# Mutating a minibinder against a flavoprotein

The target is a flavoprotein with the sequence: MTDPRVLHLVVCAAPPALQIGELVELLKQDGWTVCVIATPTAARWLDQAALTEQTGYPVRSEWRLPGEPDVHPRADAVMVAPATFNTINKWALGISDNLALGILNETIGAGLPIVAFPYAKDALASHPAYGTHLQRLRVAGVNIAAGAPWSLQRRGDTYSWRNVADALNQQRPAWRGASQRS

The starting minibinder has the sequence: NPYKRMLGIMKEMLEIAKKLGGESNPEAIKQIEELIDEHEKLLKEYEEAGDDEEKRKELEKKLMDAFEQVVDIMEDYFIIEEDDYDKFLKAAQ

Folding the sequences together gives this model.
Amino acid sequence: MTDPRVLHLVVCAAPPALQIGELVELLKQDGWTVCVIATPTAARWLDQAALTEQTGYPVRSEWRLPGEPDVHPRADAVMVAPATFNTINKWALGISDNLALGILNETIGAGLPIVAFPYAKDALASHPAYGTHLQRLRVAGVNIAAGAPWSLQRRGDTYSWRNVADALNQQRPAWRGASQRS
Amino acid sequence: NPYKRMLGIMKEMLEIAKKLGGESNPEAIKQIEELIDEHEKLLKEYEEAGDDEEKRKELEKKLMDAFEQVVDIMEDYFIIEEDDYDKFLKAAQ
Repeated sequence: MTDPRVLHLVVCAAPPALQIGELVELLKQDGWTVCVIATPTAARWLDQAALTEQTGYPVRSEWRLPGEPDVHPRADAVMVAPATFNTINKWALGISDNLALGILNETIGAGLPIVAFPYAKDALASHPAYGTHLQRLRVAGVNIAAGAPWSLQRRGDTYSWRNVADALNQQRPAWRGASQRS
Repeated sequence: NPYKRMLGIMKEMLEIAKKLGGESNPEAIKQIEELIDEHEKLLKEYEEAGDDEEKRKELEKKLMDAFEQVVDIMEDYFIIEEDDYDKFLKAAQ
């Protein structure tokens, strides 16, 4: 009966990642327990100690070894913010060559609510494969935050972390008829 | 302070760019160097702004913009895959 409680926040290496603490704070105010997963490059960019203090959980960026405990509670929803051009393309193709992509791909199969905040410069966002991949993810049930390519929003506007966080309130299951979480 | 962390990342990117293709793209290297200098000046202004919220927000925008421009130059002239960033940093050492 209560709202989902645990959010896995996947962070990729685009400039908004350096301000991710603002988004984490808004999500906490909305009642989420936030656990951060970072791509390898984002893990290097982020102040992991500060995020660990802010969230209460370590930042993850690598697969667990066999027998290692899961330090994150099970997710009720997933957000990827920011999502790079590279991550969007790989995700749409089902490539799982790092932890972040593995989580994103598994989340679609599990039918959990998913929000994505794509962030790509105009030249990359105009690539025809990118638009096709965004549409593929939308058909799979991913809520693409703000509804338009991020690059168009930057051409006179700043992005809004409030709008990104609010997208979770509008989320539907990512996968119709998805199995129970495992 | 995320803007101080941004400056460190920009300097790392400059070192990668110099190692991987700086002689082939000297104007790109010069542009990155100028953006780092601009970011340093803006960071000083930001740290000195005190309670002036309007000034701080204006400077945050400029700091982020300089960082974004360096990232843009790296993407345009120096191919770095998300998973390979640490590998290139080690090679630049």

All structures and outcomes here are computed predictions, and none has been tested in an experiment.

## Helix 3 and its neighbouring helices

The first design combines the binder mutations M64G and E75K in helix 3 with L89F in helix 4. Against the target, this form is predicted to perform worse than the starting binder, which remains the baseline, the best design so far. Glycine gives up the packing of M64 against target P15 and Q19, and K75 replaces a salt-bridge partner of target K121 with a like charge. F89 rests on target R44 as the leucine does, so the helix 3 losses are the likelier causes.

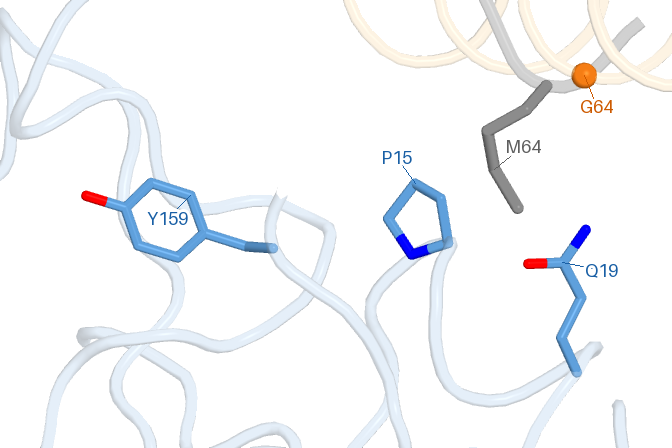
M64G is shown with target P15, Q19 and Y159, with the old side chain in gray, the new one in orange and the target residues in blue. Here and below, any dashes link polar atoms that lie close in one sampled model; the text counts only contacts that most of the models share.

The next design makes M64F alone, which is predicted to improve binding. Phenylalanine keeps the contacts with target P15 and Q19 and also reaches P16 and Y159. Elsewhere, binder E68 gains packing against target Y119, while binder E82 loses its packing against target T84. Aromatic rings sit well against proline and tyrosine, which probably explains the gain. This design becomes the baseline.

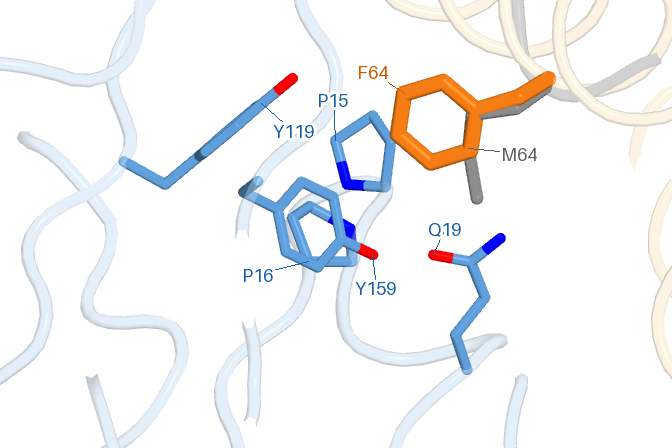
M64F is shown with target P15, P16, Q19, Y119 and Y159.

According to the prediction, combining R5V in helix 1, D65Y in helix 3 and D83Y in helix 4 makes the binder worse at holding the target. Binder R5 lies along target L18, L46 and D47 and forms a salt bridge with D47, whereas the short valine only grazes L18 and W45. Neither new tyrosine finds a firm partner, and the binder shifts on the target. Losing the arginine is a plausible cause, but its effect cannot be separated from the others. The baseline stays.

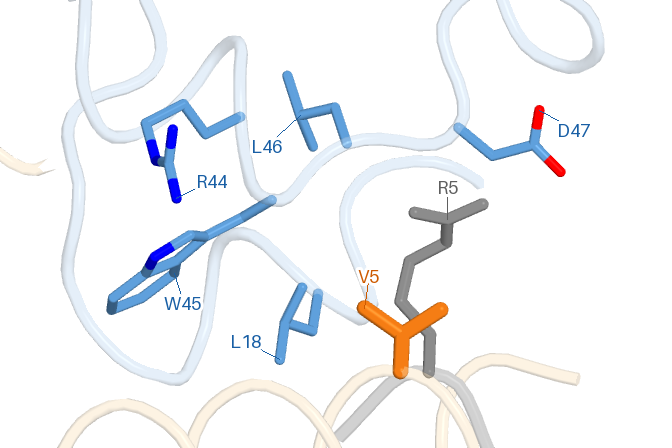
R5V is shown with target L18, W45, L46 and D47.

## Along helix 4

The D83E form is expected to perform on a par with the baseline. The longer acid reaches target K90 to form a salt bridge but, like the aspartate, remains near the negative charge of target D97. That repulsion may limit the value of the new pairing, and the mutation is not kept.

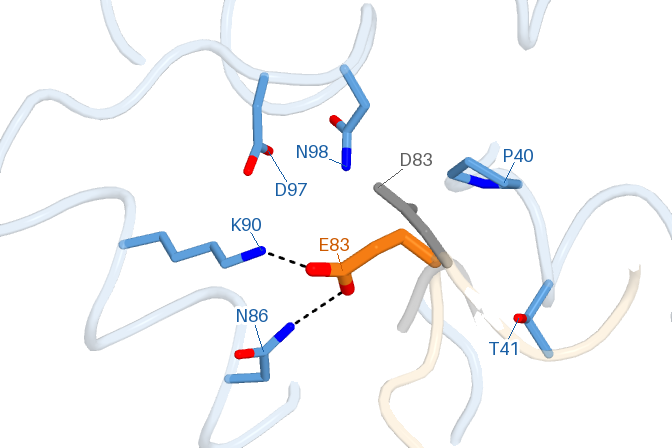
D83E is shown with target N86, K90, D97 and N98.

Combining D83E with P2I in helix 1 and Y85S in helix 4 greatly weakens predicted binding. Binder Y85 covers target T41, R44 and W45, and serine keeps none of these contacts. Position 2 is marginal with either side chain, although neighbouring Y3 loses its hydrogen bond to target Q19. Since D83E alone makes little difference, removing the tyrosine ring is the leading suspect. The baseline is unchanged.

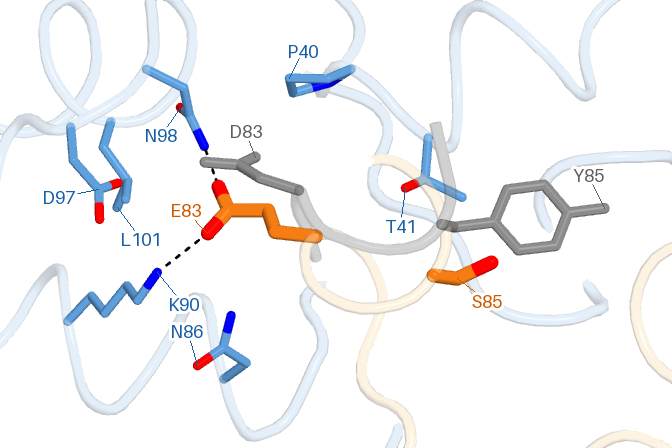
D83E and Y85S are shown with target P40, T41, K90, D97 and N98.

## The two ends of helix 3

In the prediction, D76L makes the binder worse at holding the target. Binder D76 forms a salt bridge with target K121, while leucine has no charge to offer and finds no lasting contact. Because the mutation is made alone, it is good evidence that this charge pair matters. D76 stays.

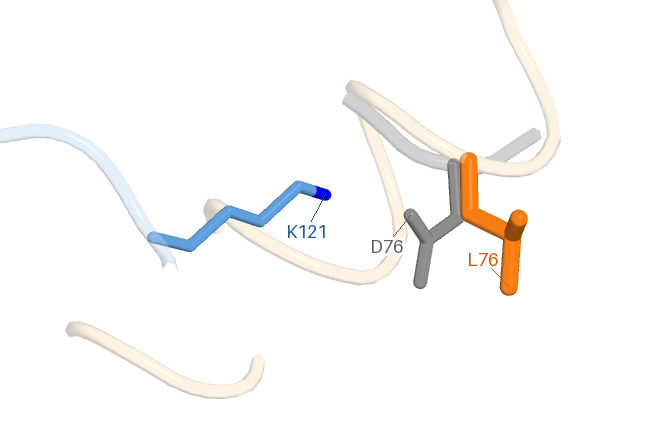
D76L is shown with target K121.

Against the target, the F64I form is predicted to perform far worse than the baseline. The ring's packing against target P15, P16, Q19 and Y159 gives way to glancing contacts, and binder E68 no longer rests against target Y119. Being hydrophobic is apparently not enough here: isoleucine is shorter and branches near the backbone, so it probably cannot span this surface. F64 stays.

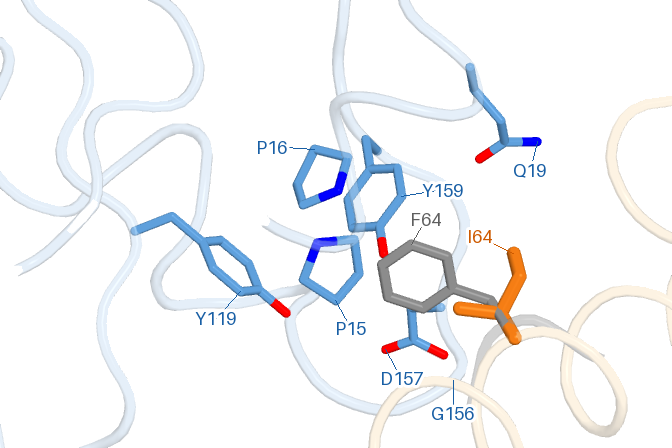
F64I is shown with target P15, P16, Q19, Y119 and Y159.

## The start of helix 4 and the loop before it

Together, E82P, D83E and D86V improve predicted binding. Binder P82 gives up the glutamate's hydrogen bond to target T39, keeps the backbone hydrogen bond to T41 and settles against A13 and W45. Binder E83 now hydrogen-bonds to target T39, T84 and the backbone of A13. Binder V86 lies against target P40, T41 and R44, where the aspartate only brushes T41.

E83 thus takes over the polar site that E82 occupied, instead of pairing with target K90 as it does when introduced alone. Proline, which often suits the first turn of a helix, may help to position it. No single mutation can be given the credit, and all three enter the baseline.

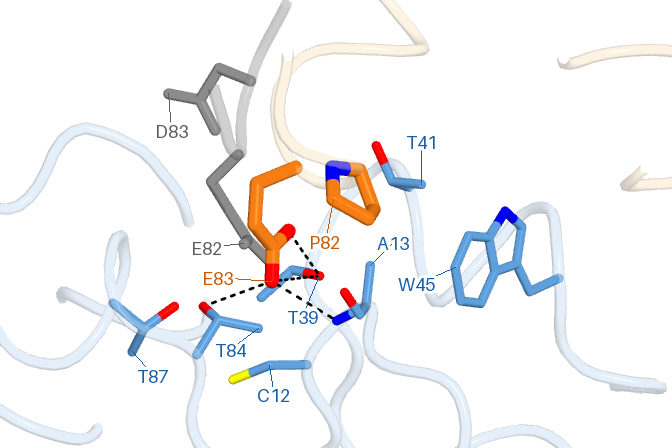
D83E and E82P are shown with target A13, T39, T41, W45 and T84, with the old binder laid onto the new pose.

According to the prediction, E83Y makes the binder much worse at holding the target. The glutamate's hydrogen bonds vanish, the tyrosine merely skims target T39 and T41, and binder P82 comes away from target W45. New salt bridges from binder D65 and E68 to target R154 do not make up the loss. A site lined with threonine hydroxyls and backbone groups appears to suit a carboxylate far better than a bulky ring. E83 stays.

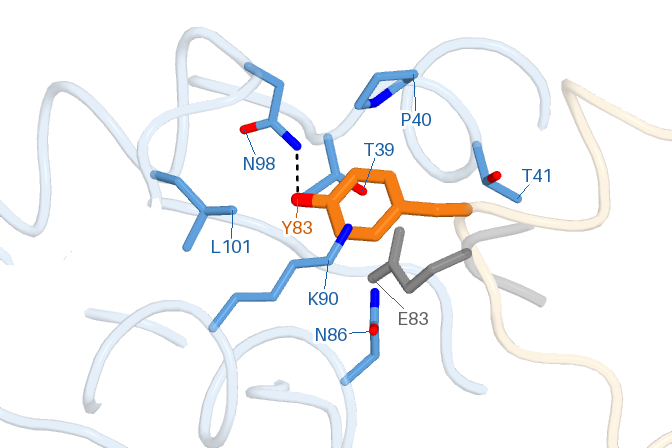
E83Y is shown with target T39, P40, T41 and N86.

The E83D form is computed to perform worse against the target than the baseline. Aspartate keeps the hydrogen bonds and adds one to target T87, but it no longer packs against A13, T39 or N86. Binder F64 also loses contact with target Y159. The charge is the same, so glutamate's extra methylene probably provides a snugger fit. The baseline keeps E83.

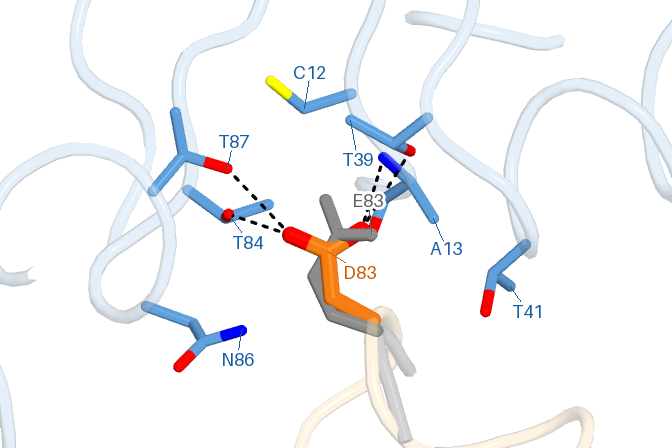
E83D is shown with target A13, T39, T84, N86 and T87.

I79N, in the binder loop before helix 4, improves modelled binding. Neither side chain makes a steady contact with the target, so direct contacts do not explain the result. Nearby, binder E81 gains a hydrogen bond and packing with target N86, which suggests that asparagine lets the loop adopt a more useful shape. N79 joins the baseline.

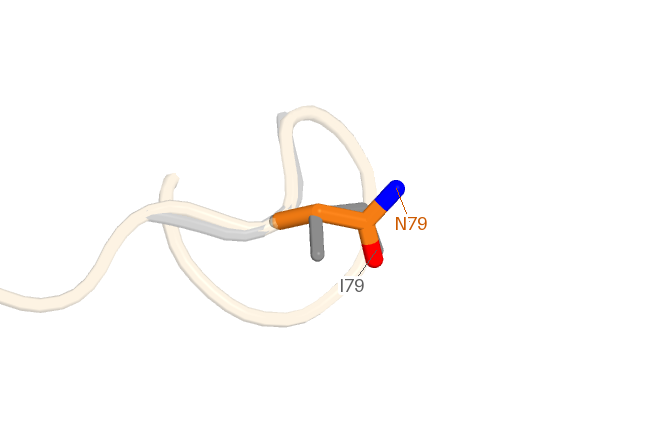
I79N is shown with no target residue close enough to be drawn.

## Across helices 1, 3 and 4

I9G in helix 1, together with Q69E and D76Q in helix 3, is predicted to leave the binder worse at holding the target. Glycine removes the packing against target L18 and W45, and neutral Q76 loses the salt bridge to target K121. Position 69 only brushes target R155 either way. Since D76L alone is unfavorable, the lost charge pair could account for some or all of the decline, leaving the cost of I9G uncertain. None of these mutations is kept.

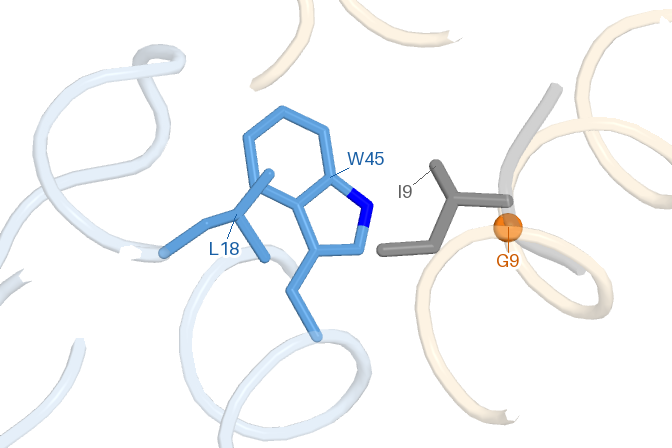
I9G is shown with target L18 and W45.

The E83D form, this time made with N79 in place, is again predicted to perform worse than the baseline. Aspartate retains the hydrogen bonds but loses packing against target T84 and N86, and binder E75 loses its salt bridge to target K121. In both backgrounds the shorter acid packs less fully, which supports the idea that length matters here. E83 stays.

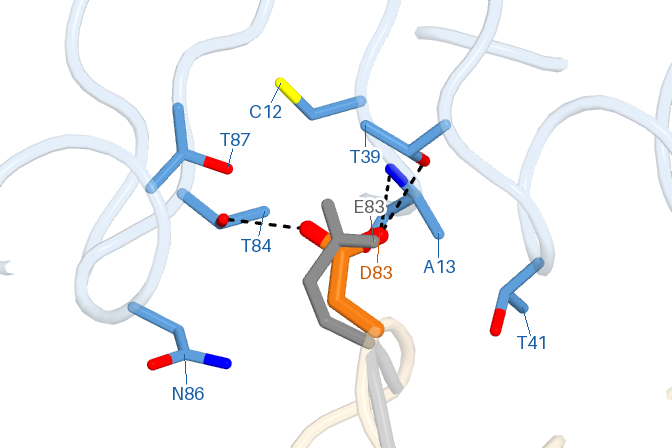
E83D is shown with target A13, T39, T41, T84 and N86.

I9E has no clear effect on predicted binding. Glutamate still lies against target W45, presumably through its methylene groups, but loses L18. The backbone hydrogen bond from binder E83 to target T41 also goes, as does the packing of binder L89 against target R44. Position 9 evidently need not be strictly hydrophobic, though the baseline keeps I9.

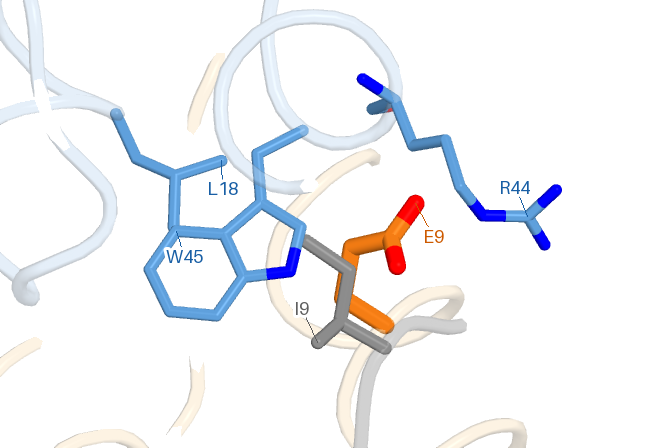
I9E is shown with target L18, R44 and W45.

According to the prediction, L89R in helix 4 makes the binder no better or worse at holding the target. Arginine packs against target R44 as leucine does, despite bringing two positive charges together. Its flexible chain may preserve the contact while limiting repulsion. L89 stays.

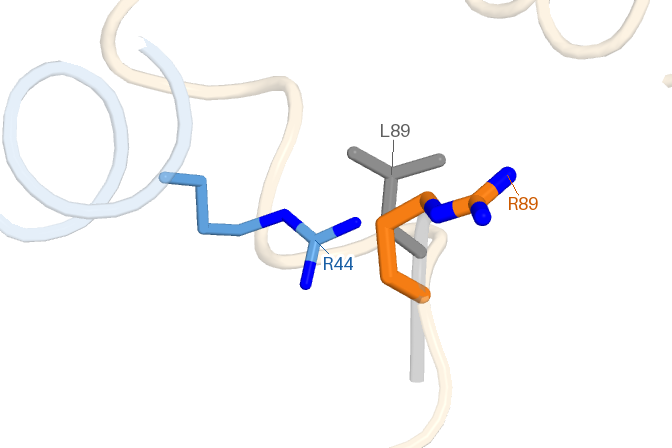
L89R is shown with target R44.

## The whole interface

The best design carries M64F, I79N, E82P, D83E and D86V. It is predicted to bind far better than the starting binder, and its interface is modelled with confidence.

Its sequence is: NPYKRMLGIMKEMLEIAKKLGGESNPEAIKQIEELIDEHEKLLKEYEEAGDDEEKRKELEKKLFDAFEQVVDIMEDYFNIEPEDYVKFLKAAQ

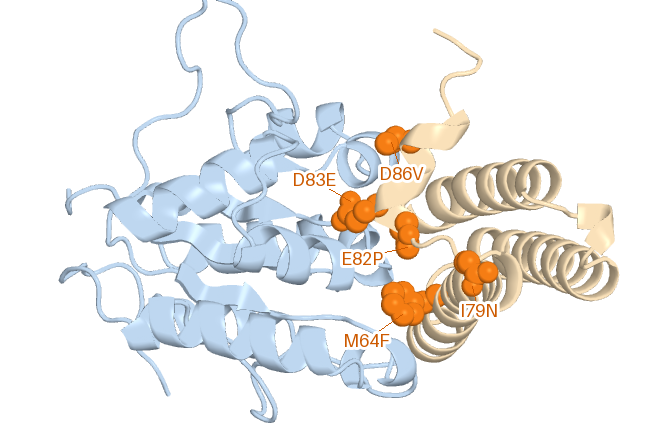
The final complex is shown with the target in pale blue, the binder in pale orange and the side chains that differ from the start as orange spheres.

The predictions most clearly favor two side chains on the binder. One is an aromatic ring at position 64, lying against target P15, P16 and Q19. The other is a glutamate at position 83, placed among target A13, T39 and T84, an arrangement that appears together with P82 and V86. They also favor an acid at position 76 facing target K121, and asparagine over isoleucine at loop position 79.

Binder R5 beside target D47, E75 beside target K121, and Y85 over target T41 and W45 look worth keeping, although each is changed only alongside other mutations. Positions 9 and 89 tolerate charged replacements that still pack against target W45 and R44, respectively. The predictions argue against a short, branched side chain at 64, a bulky ring or a shorter acid at 83, and loss of the negative charge at 76.